# Redesigning a minibinder for an Rrf2 family regulator

The surface covered by the binder was mostly helical, with nonpolar side chains lying among several arginines. It belonged to an Rrf2 family transcriptional regulator from Streptosporangiaceae, and the binder was a 67-residue, strongly acidic design with two helices. Nothing was measured in a laboratory: all structures were modelled, and every outcome was a computed judgment of the interface.

Target sequence: MRLSARTQYALRAAAELAAAPPGPVPAEKIAVAQDIPRRFLDNILLQLRRAGLIHSQRGPDGGYWLARPATEITLADVIVVVEGVSQDSERFPGVAGPLANVWSALREYEHATLTEITLAHIASGSLPPL

Starting binder sequence: SSALEEFFEEYEEEFEELDRLMDAIPDIGWDDGGDDGDADLDALEDASEAYMDELWDEFEEFLAANQ

Backbone model:
Amino acid sequence: MRLSARTQYALRAAAELAAAPPGPVPAEKIAVAQDIPRRFLDNILLQLRRAGLIHSQRGPDGGYWLARPATEITLADVIVVVEGVSQDSERFPGVAGPLANVWSALREYEHATLTEITLAHIASGSLPPL
Amino acid sequence: SSALEEFFEEYEEEFEELDRLMDAIPDIGWDDGGDDGDADLDALEDASEAYMDELWDEFEEFLAANQ
């Protein structure tokens, strides 16, 4: 399964915030650490802030931080913000019909996995059993 | 990578306009006032996100063409 650049950058930014010491994290620090073009990062941070996943503060001591503990924010939470709700499923007509069940099962496993893994798991490097 | 440099050069004017829109968006976390007059703020943020959604689409197409 492929991640879009948008989704990949959002997940990298969220992971950086989850791993950071307490306090605001400047956007430039995130961009450098995760190799994200600043203008795309600024848009991602806006989306995450509007969704209530992060807070922001302006000024020389400002930056970004998670709005809730990293243990309470899942990978699915981040993905939904930047991708929106999933759209149409694949069409498998006629004798190909059972393929729809295969792809549905794969999507269910993907969703379940992304809902189980938190930003805290990523920041610690200690994932639950997959 | 040179793909990023080519992309930003091709869309330089679009990114300059985005910069103006983003600069107009105040940082809510700094001073929320409790009841922020969100109609104008929401409109600016909506415009910025809509504009950037198109740039994201162009960027993804550019990356696919350069794989």

Each candidate was made from, and compared with, the best design so far, called the reference. Replacements always refer to binder positions.

## D19G and M52R

Against the reference, D19G with M52R was predicted to leave a poorer binder. Binder D19 had formed a salt bridge with target R39, and binder M52 had rested on target F40 and N43. The candidate could not be placed on the target reliably, so its contacts were unknown. Glycine removes a charge and tends to destabilize helices, while arginine would bring charge to a partly nonpolar spot. Either could have been responsible, and neither was kept.

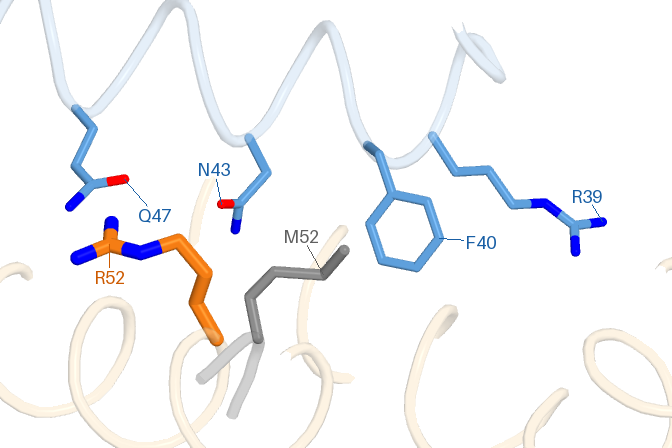
M52R is shown with the old side chain in gray, the new one in orange, and target R39, F40, N43 and Q47 in blue. These views use one predicted model apiece and draw its polar contacts as dashes; the text follows the consensus of the predictions, so the two can differ.

## L4F and D19G

In the computational screen, L4F with D19G was predicted to weaken binding. Binder L4 had lain against target P37, and D19 again gave up the carboxylate that paired with target R39. No trustworthy pose emerged. The shared glycine was a natural suspect in both candidates, but it was never tested alone, and the bulkier phenylalanine may also have mattered. The starting design remained the reference.

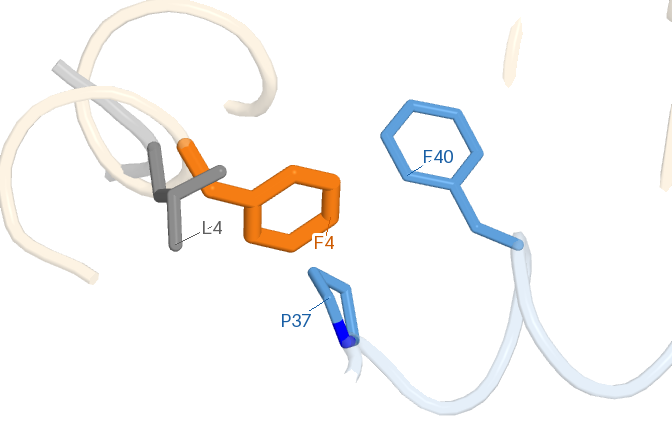
L4F is shown near target P37 and F40.

## D42E

With D42E, the binder's engagement with the target was expected to be preserved. Binder D42 only grazed target R50, and the longer glutamate did the same, while binder W56 lost its contact with target A5. Keeping the charge at such a peripheral position apparently changed little. The replacement was not carried forward.

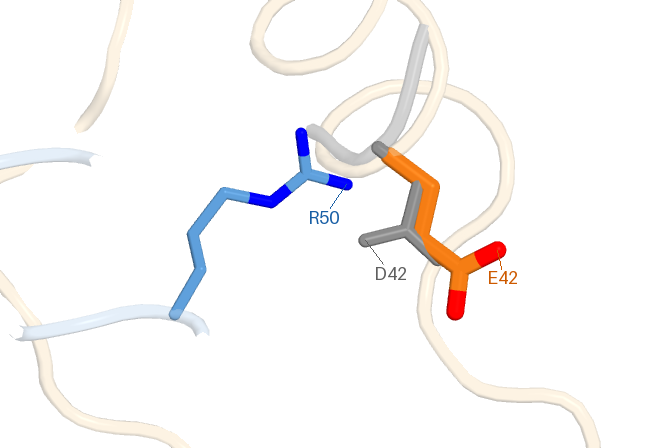
D42E is shown beside target R50.

## E60Y

The modelled interaction suffered in the E60Y candidate. Binder E60 had sat against target S4 and A5 and hydrogen-bonded to the backbone of A5 and R6. A carboxylate suits the exposed backbone NH groups near the start of a helix, and tyrosine probably could not take over that role, although no dependable pose was available to confirm this. E60 stayed.

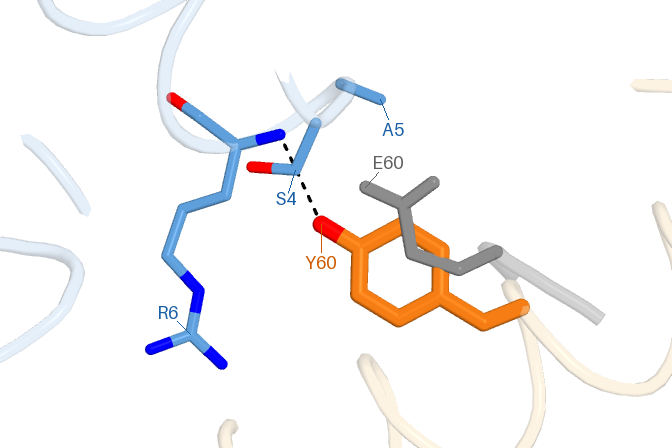
E60Y is shown with target S4, A5 and R6.

## W30D and E45Y

One would have expected the candidate with W30D and E45Y to bind more tightly than the reference. Binder W30 had only brushed target S56 and R58, and D30 made no lasting contact. Binder Y45 still lay on target L46 and R50 but gave up the glutamate's salt bridges to R49 and R50. Elsewhere, binder F8 gained contact with target R39 and binder I25 with target L46.

A broad ring may cover leucine and the aliphatic stem of arginine better than glutamate does, but shedding a little-used tryptophan could also have helped. The pair became the new reference together.

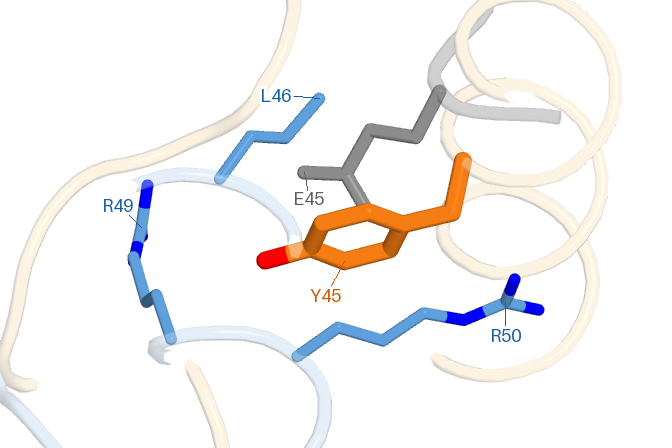
E45Y is shown with target L46, R49 and R50.

## I25E and W56V

I25E with W56V was predicted to leave a far poorer binder than the reference. Binder I25 had packed against target L46, and binder W56 had occupied a pocket formed by target A5, R6, Y9, F40 and I44. The candidate had no convincing pose. Valine would probably leave much of that pocket empty, and glutamate would put a charge against leucine, but their effects could not be separated. Both were discarded.

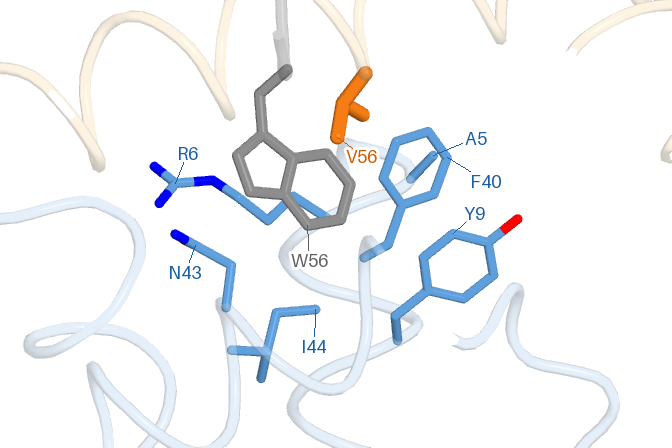
W56V is shown among target A5, R6, Y9, F40, N43 and I44.

## F8Y and F15V

The screen predicted weaker binding for F8Y with F15V. Binder F8 had packed against target P37, R39 and F40, whereas Y8 hardly reached them. Binder V15 kept the contact that F15 had made with target R39 but lost F40. Farther away, binder P26 and D27 lost their bonds to target R49. Both replacements thinned the cover over target F40, a plausible cause that could not be assigned to either one. The phenylalanines stayed.

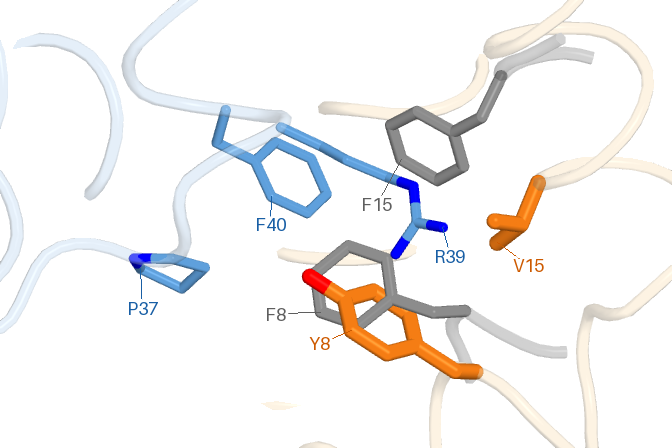
F8Y and F15V are shown with target P37, R39 and F40.

## E49M

With E49M, engagement was expected to stay about the same. Binder E49 had packed against target R50 and formed a salt bridge with it, while M49 rested on target Q47 instead. Binder M22 and I25 also lost packing against target D42 and L46, respectively. The new contact may have offset these losses, but it brought no predicted advantage, and E49 was retained.

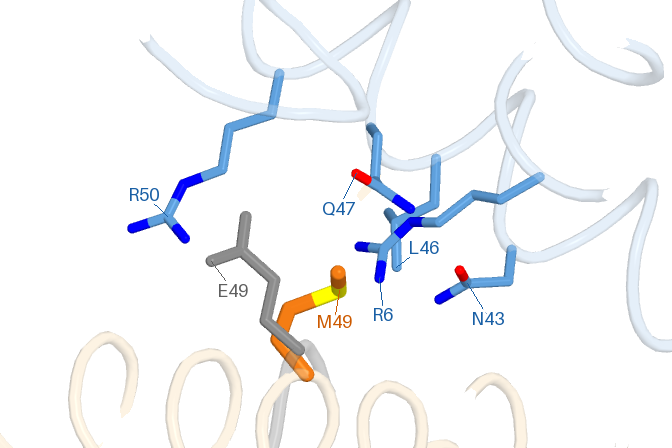
E49M is shown with target R6, N43, L46, Q47 and R50.

## W56F

The predicted interaction benefited from W56F. Binder F56 touched the same target residues as the tryptophan had: A5, R6, Y9, F40 and I44. Nearby, binder F59 gained contact with target A5 and binder E49 with target Q47, although binder E60 stopped packing against A5 and some backbone hydrogen bonds to target S56 and R58 disappeared. The smaller ring may have filled the pocket while letting its neighbours settle closer. This candidate became the reference.

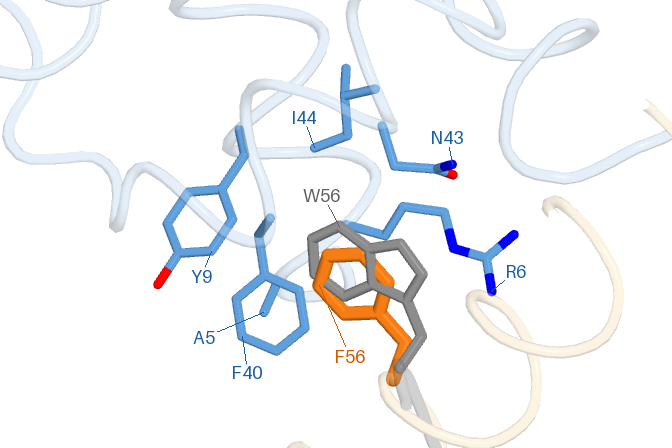
W56F is shown among target A5, R6, Y9, F40, N43 and I44.

## E49M in the F56 background

One would have expected E49M, made on the updated reference, to bind more weakly. Here binder E49 already touched target Q47 as well as pairing with R50, so methionine kept the former contact and lost the latter. Binder L18 also lost contact with target N43. What had been a trade in the earlier background was now apparently just a loss, which illustrates why an outcome may not transfer between designs. E49 stayed.

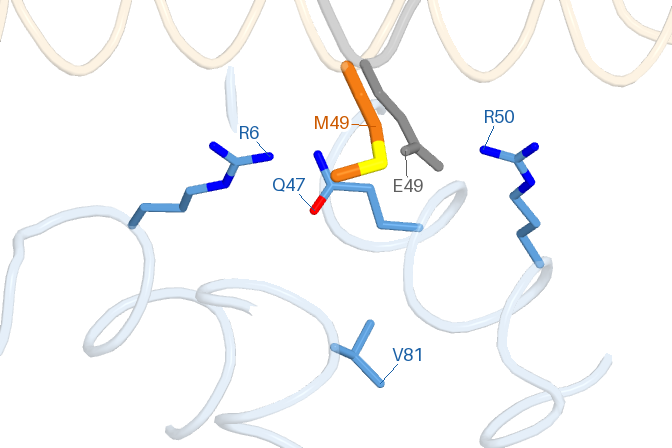
E49M is shown with target R6, Q47, R50 and V81.

## F56W and F59W

Against the reference, F56W with F59W was predicted to leave a much poorer binder. The restored W56 touched the same pocket residues as F56. Binder F59, however, had reached target A5, Y9 and F40, and W59 reached only F40. Binder E49 and E60 also lost packing against target Q47 and S4, respectively.

The earlier comparison had already favored phenylalanine at 56, so the reversal probably contributed, and a second bulky ring one turn away may have added crowding. Neither replacement was kept.

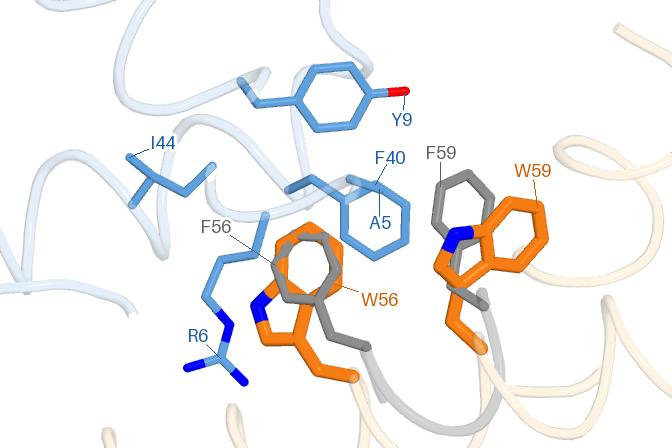
F56W and F59W are shown with target A5, R6, Y9, F40 and I44.

## D42H

In the screen, D42H was predicted to leave binding essentially unchanged. In this reference, binder D42 formed a salt bridge with target R50, and histidine made a hydrogen bond to the same residue. Together with D42E, this suggested a position tolerant of different polar side chains. The reference stood.

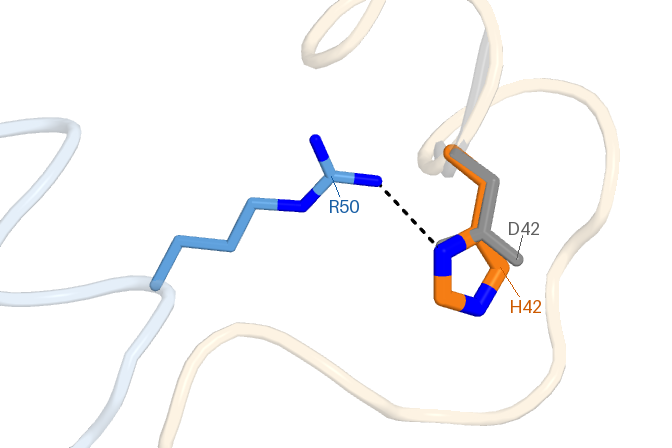
D42H is shown beside target R50.

## M22S and D27Y

With M22S and D27Y, the binder was expected to engage the target about as well as before. Binder M22 had packed against target D42, N43 and L46, whereas S22 only hydrogen-bonded to N43. Binder Y27 still lay against target R58 but lost the aspartate's salt bridges to R49 and R58 and its hydrogen bonds. New links, from binder S48 to target N43 and binder E60 to target R2, may have compensated. The pair was not adopted.

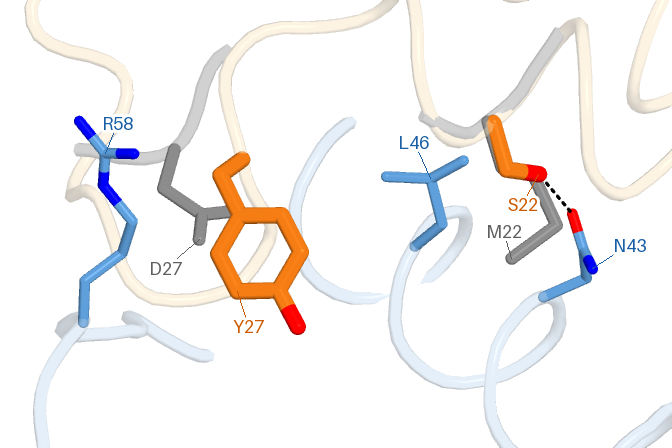
D27Y and M22S are shown with target N43, L46 and R58, with the old binder laid onto the new pose.

## M22R

The modelled interaction gained from M22R. Like methionine, binder R22 packed against target D42 and L46, and it added a salt bridge to that aspartate and a hydrogen bond to target N43. Binder E49 lost some packing against target R50. Arginine seemed to suit this mixed patch, with its stem covering the leucine and its charged tip meeting an acidic residue on an otherwise largely basic surface. This candidate became the reference.

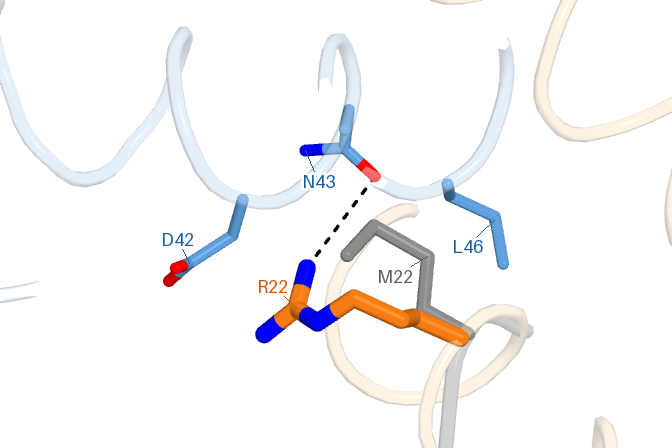
M22R is shown with target D42, N43 and L46.

## E12K

One would have expected the E12K candidate to bind about as tightly as the reference. Binder E12 had formed a salt bridge with target R39, while K12 made no persistent contact. That bridge appeared dispensable, perhaps because binder D19 also paired with R39 and the lysine could turn toward solvent. The replacement was not kept.

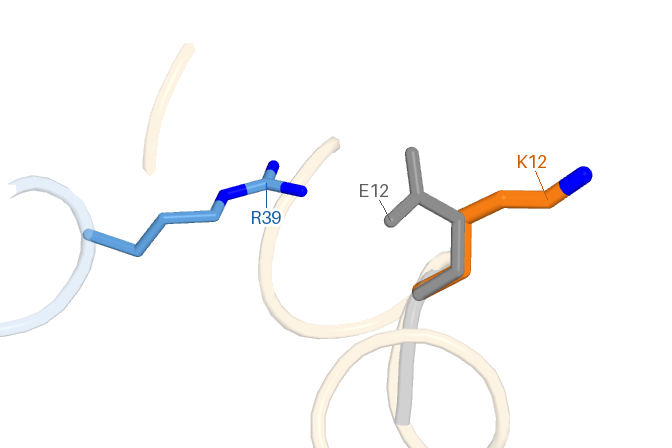
E12K is shown near target R39.

## P26E and G29E

Against the reference, P26E with G29E was predicted to leave a better binder. The backbone of binder P26 had hydrogen-bonded to target R49, whereas E26 made its backbone bond to target R58 and packed against it. Binder G29 had no stable contact, but E29 lay along target R49 and formed a salt bridge with it. Binder D30 gained bridges to both arginines, while binder D27 and Y45 lost their bonds to R49.

The added acids probably suited this basic patch, though removing proline and glycine may also have reshaped the backbone. Both were kept, with their separate contributions unknown.

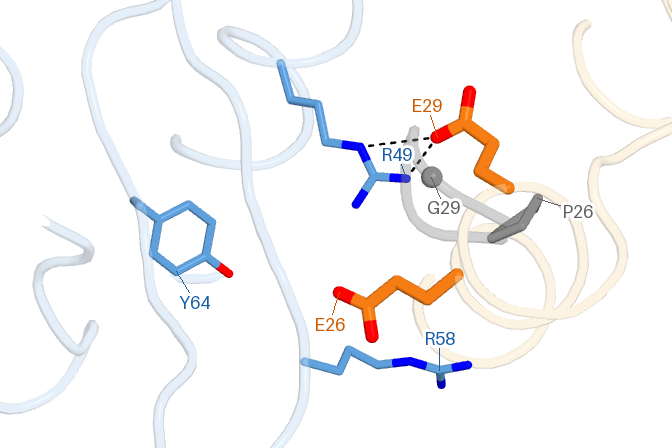
P26E and G29E are shown with target R49, R58 and Y64.

## The resulting design

The best design overall carried M22R, P26E, G29E, W30D, E45Y and W56F. Its interface was modelled with confidence, and it was predicted to bind far better than the starting design.

Final binder sequence: SSALEEFFEEYEEEFEELDRLRDAIEDIEDDDGGDDGDADLDALYDASEAYMDELFDEFEEFLAANQ

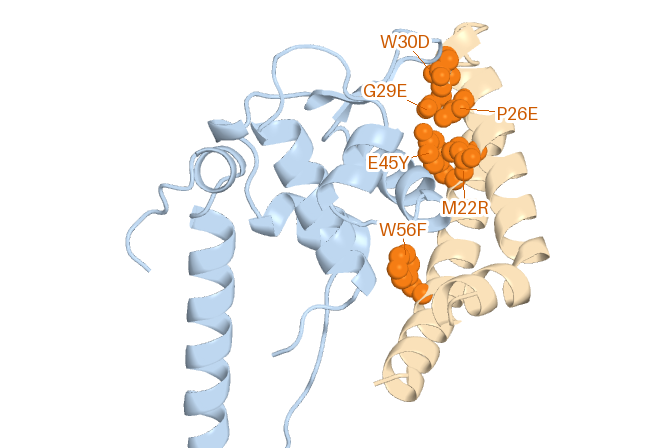
The final complex is shown with the target in pale blue, the binder in pale orange, and the side chains that differ from the start as orange spheres.

## What this target wants from a binder

The predictions favored an aromatic core around target F40, supplied by binder F7, F8, F15, F56 and F59 alongside M52. The clearest preference was phenylalanine over tryptophan at binder position 56, in the pocket beside target Y9 and I44. Target L46 was covered by binder I25, Y45 and the stem of R22, whose positive tip suited target D42.

Around this core, the models favored acidic side chains: binder E60 at the backbone of target A5, E49 at target R50, and the cluster from E26 to D31 at target R49 and R58. Binder D19 and D53 paired with target R39 and R6, though neither was tested alone. Binder positions 12 and 42 were more forgiving.

The predictions argued against tyrosine at binder position 60 and, with F56 present, methionine at 49. Combinations that shrank or enlarged the core aromatics, put charge at 25 or 52, or placed glycine at 19 also fared poorly, although those replacements were judged only in pairs.